The surface that this antibody Fv covered on its target, a bacterial DUF523 domain-containing protein, was made up of helices, neighbouring strands and loops, and mixed charged and polar side chains with hydrophobic ones. All structures and binding effects described here were predicted by computation, and none was measured.

Target sequence: MIFISACLVGQNVRYDGGNKLNNNLKKLVDQGIAKPICPEILGGLSTPRNPAEIVGGDGFDVLENKAKIIDNQGNDVTQEYVNGAMKALDTCQKMNCKTLILKSDSPTCSSENIYTGEFNGNKKQGVGIFSALLIKNGIQVYNEKNYNI

Starting Fv: VH: EVQLQESGPSLVKPSQTLSLTCSVTGDPNSYYLKSWIRKFPGNKLEYMGYIDLSENTDYHPSLKSRISITRDTSKNQYYLQLNSVTTEDTATYYCASDTPIVWGAGTTVTVSS VL: DIVLTQSPATLSVTPGDSVSLSCRASQSVRRRVHWYQQKSHESPRLLIKYANRLASGIPSRFSGSGSGTDFTLSINSVETEDFGMYFCQQVFSHLPTFGGGTKLEIK

Backbone model:
Amino acid sequence: MIFISACLVGQNVRYDGGNKLNNNLKKLVDQGIAKPICPEILGGLSTPRNPAEIVGGDGFDVLENKAKIIDNQGNDVTQEYVNGAMKALDTCQKMNCKTLILKSDSPTCSSENIYTGEFNGNKKQGVGIFSALLIKNGIQVYNEKNYNI
Amino acid sequence: EVQLQESGPSLVKPSQTLSLTCSVTGDPNSYYLKSWIRKFPGNKLEYMGYIDLSENTDYHPSLKSRISITRDTSKNQYYLQLNSVTTEDTATYYCASDTPIVWGAGTTVTVSS
Amino acid sequence: DIVLTQSPATLSVTPGDSVSLSCRASQSVRRRVHWYQQKSHESPRLLIKYANRLASGIPSRFSGSGSGTDFTLSINSVETEDFGMYFCQQVFSHLPTFGGGTKLEIK
């Protein structure tokens, strides 16, 4: 069983209420090969919601209490994002999931690059909080640009 | 601060089962995977396998037929069982947490008649 | 199975020299490489995580670089306590694997 970011398969769960539908990934869900997952919704965050970025590092640093997730209104939303990521990890492990395909450029799902925390469009190397948890648990993470299935 | 301590026999006879225990302390977030790794004479490391929070396991292909990793969450202990050992299983055995790995102190096991 | 090849197998240096240790993966592991030091009679010690992040408590003379398949651990001005074994590890695949190690020894 493979999980895929829900917005990549057409669910309107992004911060702005939209999606980033990828038809090839949607087929995997339609065929029963994959299931959608959205850690932010599992954490109780609304759609729409204020966009958020990681400040002070990346997802690994958030897990170590060295960084925070701050929305564009200055609110600290770290706990909601961490709780959602932990619920998503539990879901993946109960299904013995070893591979996920997650949306790029997300404070939750990024596996290569994240926004800098300056809310200015600049990016840095790093992972989102959910990707960090998955990596620490031996789960292979791809994104919509580099998956191989 | 996570600390891991291995315990078990230091000598096991060929064809017997090697059983080791890992006791974990100072792990406030026990949702990271736990693994067993061994170092052979000659300083080669082998990642033997892991167990996750939901008790899913994955093992080195050469060991799949004779290895078992289990846990007891109430005791915060993790167990390695390696069946049908030979002298080639002589090694220092480590339990470990997380990736990157946080290592236990290690225990040397000799398989000999 | 992702194979990690470390070179050289042994590197003999004088304290104060600067050195680079190589780790090459059989396929891309992105930046999911860790480096460990192991001295005689000790457990391995994490030096570098995720290719280039210095682990807590590790001296700044250690650094890591690389992505994809080629990775380097650098030690700037080797000190006498740095002699020992060095291992790379990939954590990209479902089952992590280790390199064969590089022995750093006094010339």

Residues were numbered sequentially along each chain, without an antibody numbering scheme. Binder residues carry the prefix VH or VL, and unprefixed residues belong to the target. In the starting model, VH lay against M86, Q93, N96, K98 and the helical stretch from L133 to N137. VL reached D58, F60, E64, S111, E112, Q125, I135, Q140 and Y142, and also shared K98. A script chose the changes, and each mutant was built on and compared with the incumbent, the best design up to that point.

The VH D52N mutant was predicted to bind far less strongly than the incumbent, here the starting design. In CDR-H2, the aspartate had rested against Q93 without forming a salt bridge. Asparagine has nearly the same shape but is neutral and replaces an acceptor oxygen with a donor group, so the charge or the hydrogen-bonding pattern may have mattered. The mutant could not be placed reliably on the target, which left the cause unresolved.

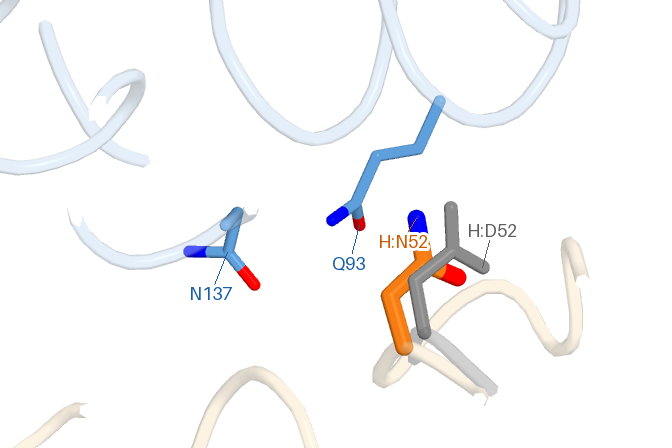
VH D52N overlaid on the incumbent's pose near Q93 and N137, with the old side chain in gray, the new one in orange and target residues in blue. Only one of the repeated predictions is pictured each time, with dashes for its possible hydrogen bonds; a bond that most other predictions lack is treated as absent in the text.

The VL V91I change enhanced predicted affinity. Valine at this CDR-L3 position had made no consistent contact with the target, whereas isoleucine, longer by one carbon, just reached I135. VL R31 also gained a hydrogen bond to Q125. A slightly larger branched side chain plausibly suited the hydrophobic I135, although the contact was light and the benefit may have been partly indirect. This mutant became the incumbent.

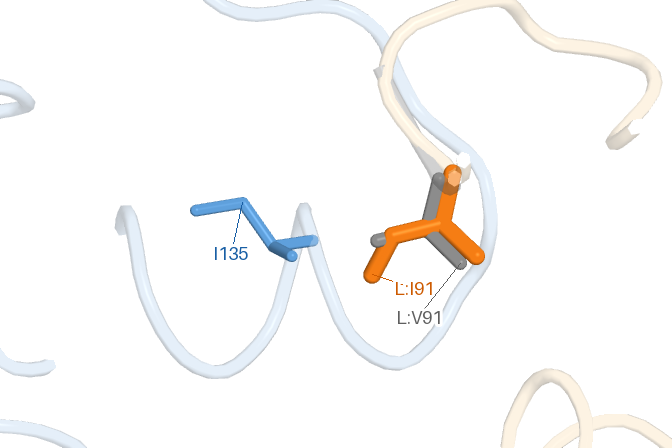
VL V91I beside I135.

VH Y31N was classed as strongly affinity-reducing in the predictions. The CDR-H1 tyrosine had lain against M86, and with asparagine no dependable model of the complex emerged. Aromatic rings pair well with the flexible, sulfur-containing side chain of methionine, and a short polar amide probably could not supply an equivalent surface. The tyrosine was retained.

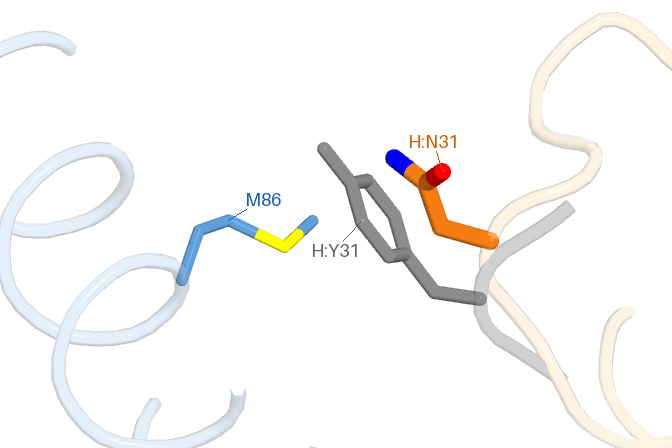
VH Y31N beside M86.

With VH D52Y + VL S93T, the Fv was expected to bind much more weakly than the incumbent. VH D52 had contacted Q93, while VL S93 in CDR-L3 had only grazed G138 and Q140. The mutant's position on the target was too uncertain for new contacts to be assigned. Exchanging a small acid for a bulky ring was the more drastic change, and VH D52 had already proved sensitive, but a contribution from the threonine could not be excluded.

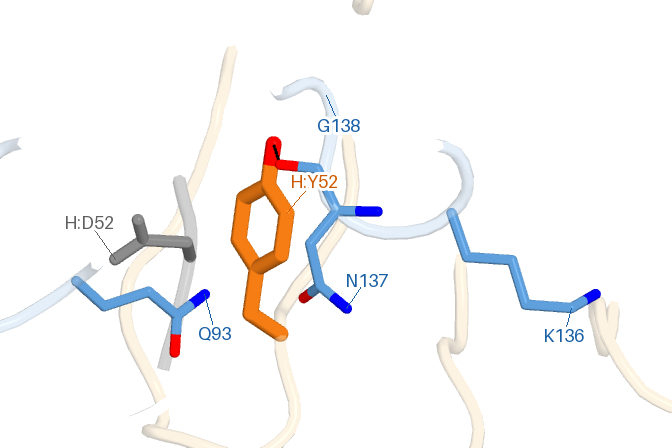
VH D52Y, with Q93, K136, N137 and G138 drawn.

The VL F92V change reduced modelled affinity. The CDR-L3 phenylalanine had leaned on Y142, in a strand of the target. Valine lost that contact and instead formed a hydrogen bond to Q140 through its own backbone. The new bond apparently did not compensate for the loss of contact between aromatic side chains, and the incumbent stood.

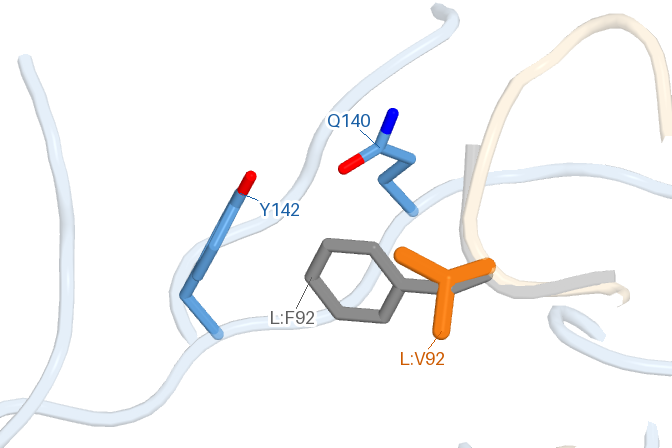
VL F92V beside Q140 and Y142.

The computed effect of VH L53S + VL R30G was affinity-reducing. In CDR-H2, serine formed a hydrogen bond to Q93, which leucine had only brushed. In CDR-L1, glycine gave up the arginine's salt bridge with E112 and made no lasting contact of its own. Elsewhere, VL R32 gained a hydrogen bond to the V141 backbone, but VH D52 lost its contact with Q93 and VH D98 its salt bridge with K136. With contacts shifting in both chains, the decline could not be assigned to either change, and neither was kept.

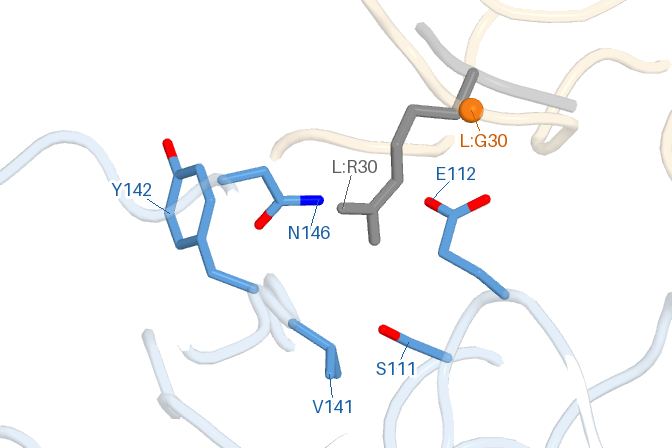
VL R30G, with S111, E112, V141, Y142 and N146 drawn.

Binding of the VH N56Y mutant was predicted to be far weaker than that of the incumbent. The CDR-H2 asparagine had hydrogen-bonded to the backbone of Q93 and sat against N96. A bond to the main chain demands a particular reach and angle, which the much longer tyrosine was unlikely to reproduce. This remained an inference, because the mutant yielded no trustworthy bound arrangement.

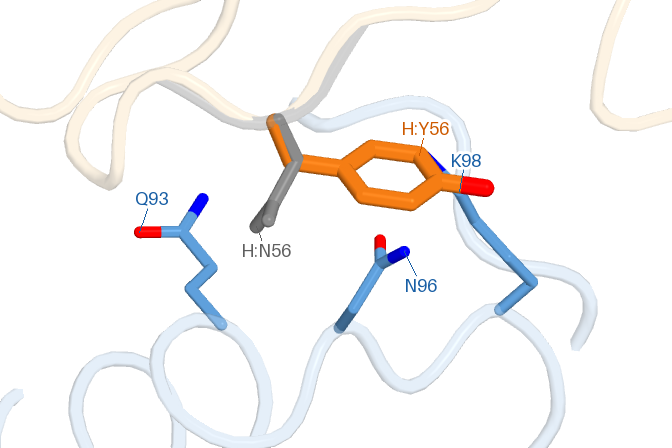
VH N56Y overlaid on the incumbent's pose near Q93, N96 and K98.

Together, VH N29K + VL R31Y raised predicted affinity. Neither asparagine nor lysine at VH position 29, in CDR-H1, engaged the target consistently. In CDR-L1, VL R31 had both lain against Q125 and hydrogen-bonded to it, and tyrosine kept the close contact without the bond. A flat ring can lie favorably along a glutamine side chain, but the contacts offered no clear reason for the gain, and the lysine might have acted indirectly. Both changes passed into the new incumbent.

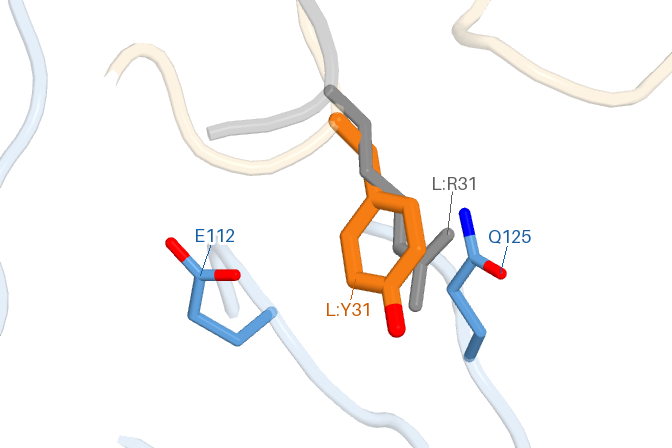
VL R31Y beside E112 and Q125.

VH D52N, applied to this updated incumbent, was computed to be strongly affinity-reducing. The aspartate had still been resting on Q93, and the asparagine mutant again could not be positioned with confidence. The same result in two backgrounds suggested that the carboxylate mattered more than its modest direct contact implied, perhaps by organizing CDR-H2.

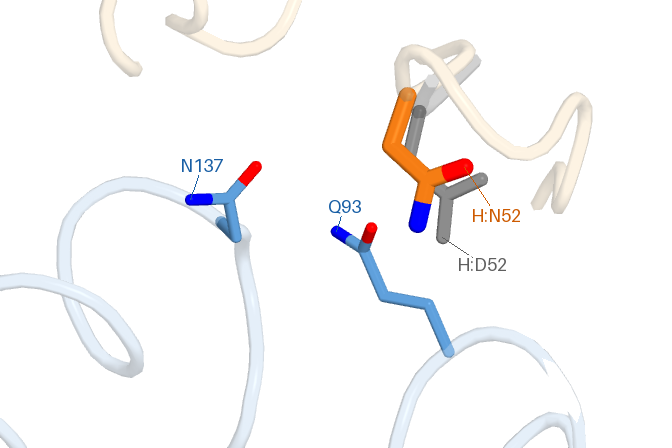
VH D52N overlaid on the updated incumbent's pose near Q93 and N137.

The VL R53M mutant was expected to bind far less tightly than the incumbent. This CDR-L2 arginine had formed a salt bridge with D58, in a loop of the target. Methionine preserves much of the length and flexibility of arginine but has no charge to offer an aspartate. No reliable complex was obtained, consistent with the ion pair helping to anchor this side of the interface.

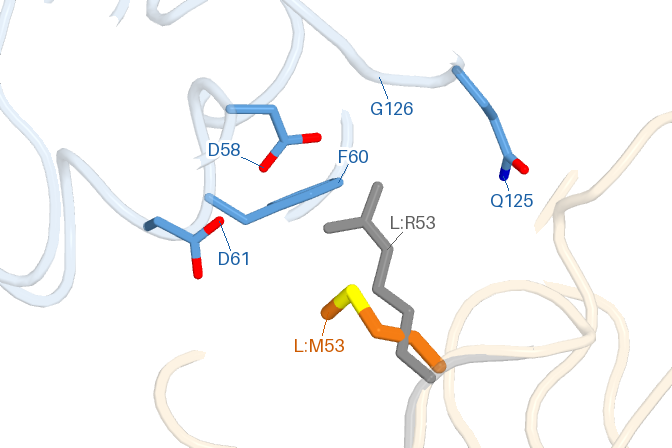
VL R53M overlaid on the incumbent's pose near D58, F60, D61, Q125 and G126.

The combination VH T99D + VL S93M lowered predicted affinity. In CDR-H3, threonine had fitted against K136, whereas aspartate made only glancing contact and formed no salt bridge despite its complementary charge. VL M93 skimmed Q140 much as serine had. VH K29 and VL R30 gained hydrogen bonds to the backbones of L63 and V141, respectively, but VL R32 lost its bond to the S111 backbone and VL F92 lost contact with Y142. Those losses may have outweighed the gains, though it was unclear which change caused them. Neither was adopted.

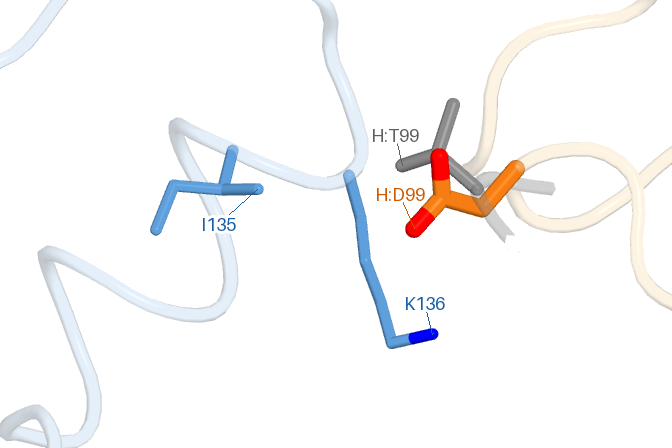
VH T99D beside I135 and K136.

VH T99A + VL Y31R was roughly affinity-neutral in the predictions. Alanine maintained the contact with K136, suggesting that the threonine hydroxyl was not essential. The restored arginine lay against Q125 and added a salt bridge and a hydrogen bond to E112, the latter to its backbone. These extra polar contacts brought no net advantage, although opposing effects of the two changes could have cancelled. The incumbent kept VH T99 and VL Y31.

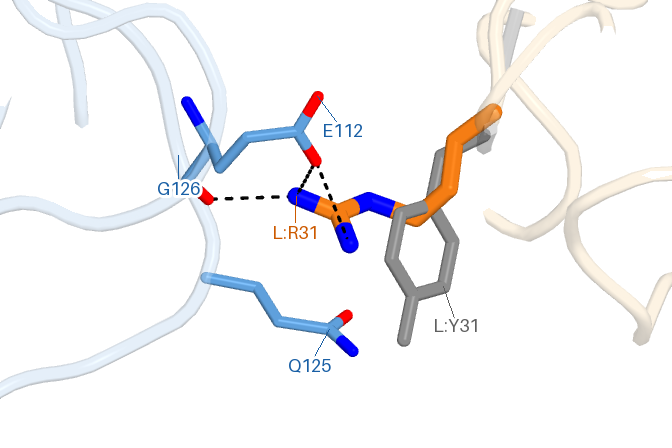
VL Y31R, with E112, Q125 and G126 drawn.

The VL R32K mutant was modelled as binding much less strongly than the incumbent. The CDR-L1 arginine had hydrogen-bonded to the S111 backbone while lying against I135. Lysine retained the positive charge and the I135 contact but lost the hydrogen bond, and VL F92 also parted from Y142. Charge alone was therefore insufficient, and the longer reach and planar donor group of arginine probably helped to seat this part of VL.

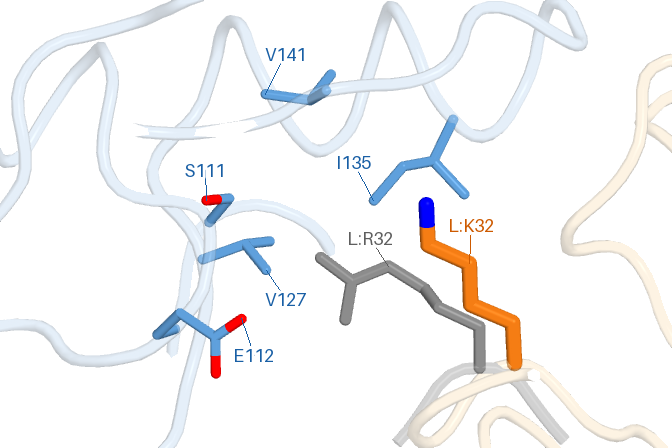
VL R32K, with S111, E112, V127, I135 and V141 drawn.

The VL R53N change sharply reduced predicted affinity. It removed the arginine that had paired with D58, and the resulting complex was too uncertain to interpret. Asparagine can donate hydrogen bonds, but it is short and uncharged. As neither a long nonpolar nor a short polar replacement had been tolerated, the position appeared to need a positive charge within reach of D58.

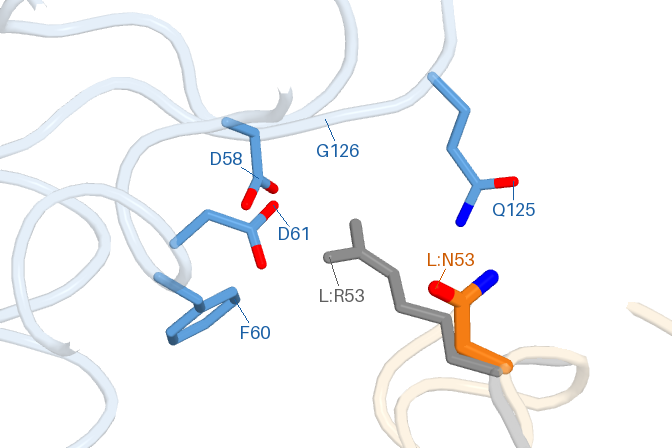
VL R53N overlaid on the incumbent's pose near D58, F60, D61, Q125 and G126.

VL R30Q was classed as affinity-enhancing by prediction. The arginine had contacted E112 and N146 and formed a salt bridge with E112. Glutamine exchanged these interactions for a hydrogen bond to the backbone of V141. An exposed salt bridge can be worth little once the cost of stripping water from its charges is paid, so a well-placed neutral amide may have served better. This fitted the earlier glycine-containing mutant, which had lost the bridge without gaining any bond at this position. VL Q30 was carried into the new incumbent.

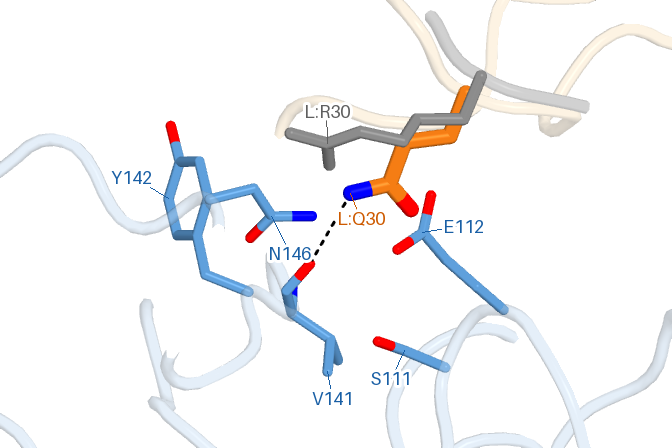
VL R30Q, with S111, E112, V141, Y142 and N146 drawn.

The VL F92I mutant was predicted to bind far more weakly than the incumbent. Phenylalanine had covered both Q140 and Y142, whereas isoleucine made only slight contact with Q140. VL Q30 lost its bond to the V141 backbone, and VL R32 switched its hydrogen bond from the backbone of S111 to that of V141. Taken with the valine result, this suggested that a branched hydrophobic side chain could not replace the ring, which may also have kept the neighbouring CDR-L1 contacts aligned.

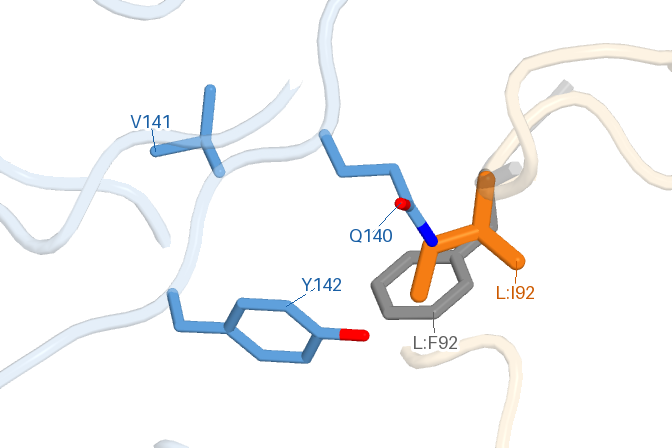
VL F92I beside Q140, V141 and Y142.

VH Y32D + VH L53S left predicted affinity essentially unchanged. The CDR-H1 tyrosine had lain against K136, and aspartate made no persistent contact, again failing to pair with that lysine. VH S53 hydrogen-bonded to Q93, which the leucine had only grazed, and VH S54 gained a bond to the same residue while VH D52 lost contact with it. The new bonds may have offset the lost contacts, so the result did not establish that the tyrosine was dispensable alone. The incumbent was retained.

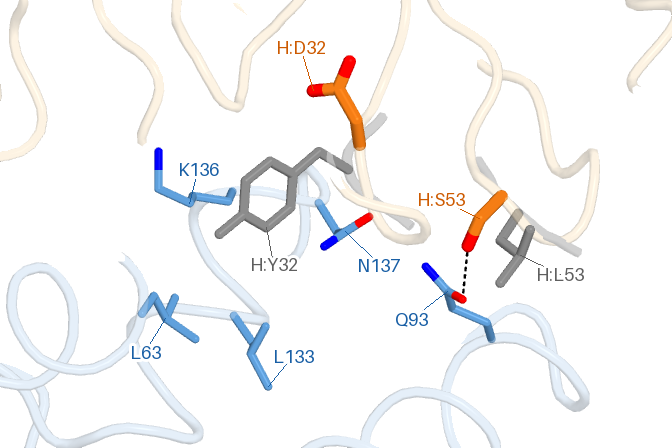
VH Y32D + VH L53S, with L63, Q93, L133, K136 and N137 drawn.

The best design overall carried VH N29K + VL R30Q + VL R31Y + VL V91I. It was predicted to bind far more strongly than the starting Fv, and its interface was modelled with confidence.

Final Fv: VH: EVQLQESGPSLVKPSQTLSLTCSVTGDPKSYYLKSWIRKFPGNKLEYMGYIDLSENTDYHPSLKSRISITRDTSKNQYYLQLNSVTTEDTATYYCASDTPIVWGAGTTVTVSS VL: DIVLTQSPATLSVTPGDSVSLSCRASQSVQYRVHWYQQKSHESPRLLIKYANRLASGIPSRFSGSGSGTDFTLSINSVETEDFGMYFCQQIFSHLPTFGGGTKLEIK

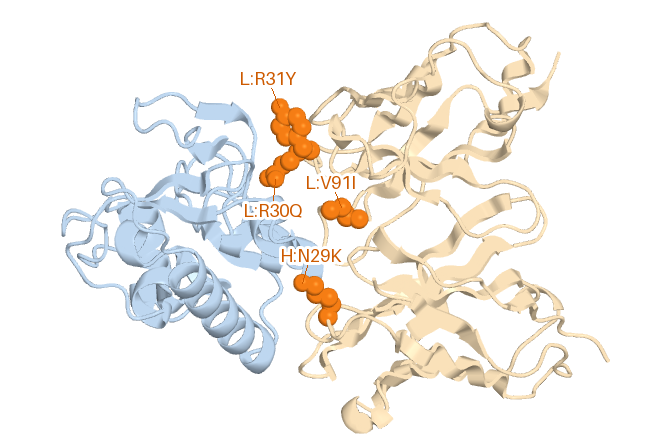
The whole final complex, with the target in pale blue, the binder in pale orange and side chains that differ from the start as orange spheres.

Against this target, the predictions favored aromatic rings at VH position 31, against M86 and L133, and at VL position 92, against Q140 and Y142. They favored arginine at VL position 53, opposite D58, and at VL position 32, where it reached the S111 backbone and lay on I135. Near Q93 and N96, the preferred side chains were small and polar, specifically VH D52 and VH N56. Further contacts in the final model, never tested by substitution, included the salt bridges from VH D98 to K136 and VL K49 to E64, the VH L33 backbone bond to N137, VL Y50 against F60, and VH Y50 and VL H94 at K98.

Around this core, the predictions favored a neutral amide at VL position 30 directed at the V141 backbone and a slightly larger hydrophobic side chain at VL position 91. Tyrosine at VL position 31 was favorable in combination with VH K29, although their separate contributions were unknown. The changes to avoid, by prediction, were removing the key rings or anchoring arginines, placing a bulky residue at VH position 56, and assuming that close chemical relatives were interchangeable at VH D52 or VL R32. Charge complementarity alone was a poor guide, since aspartates introduced near K136 formed no salt bridge and the best design did without one to E112.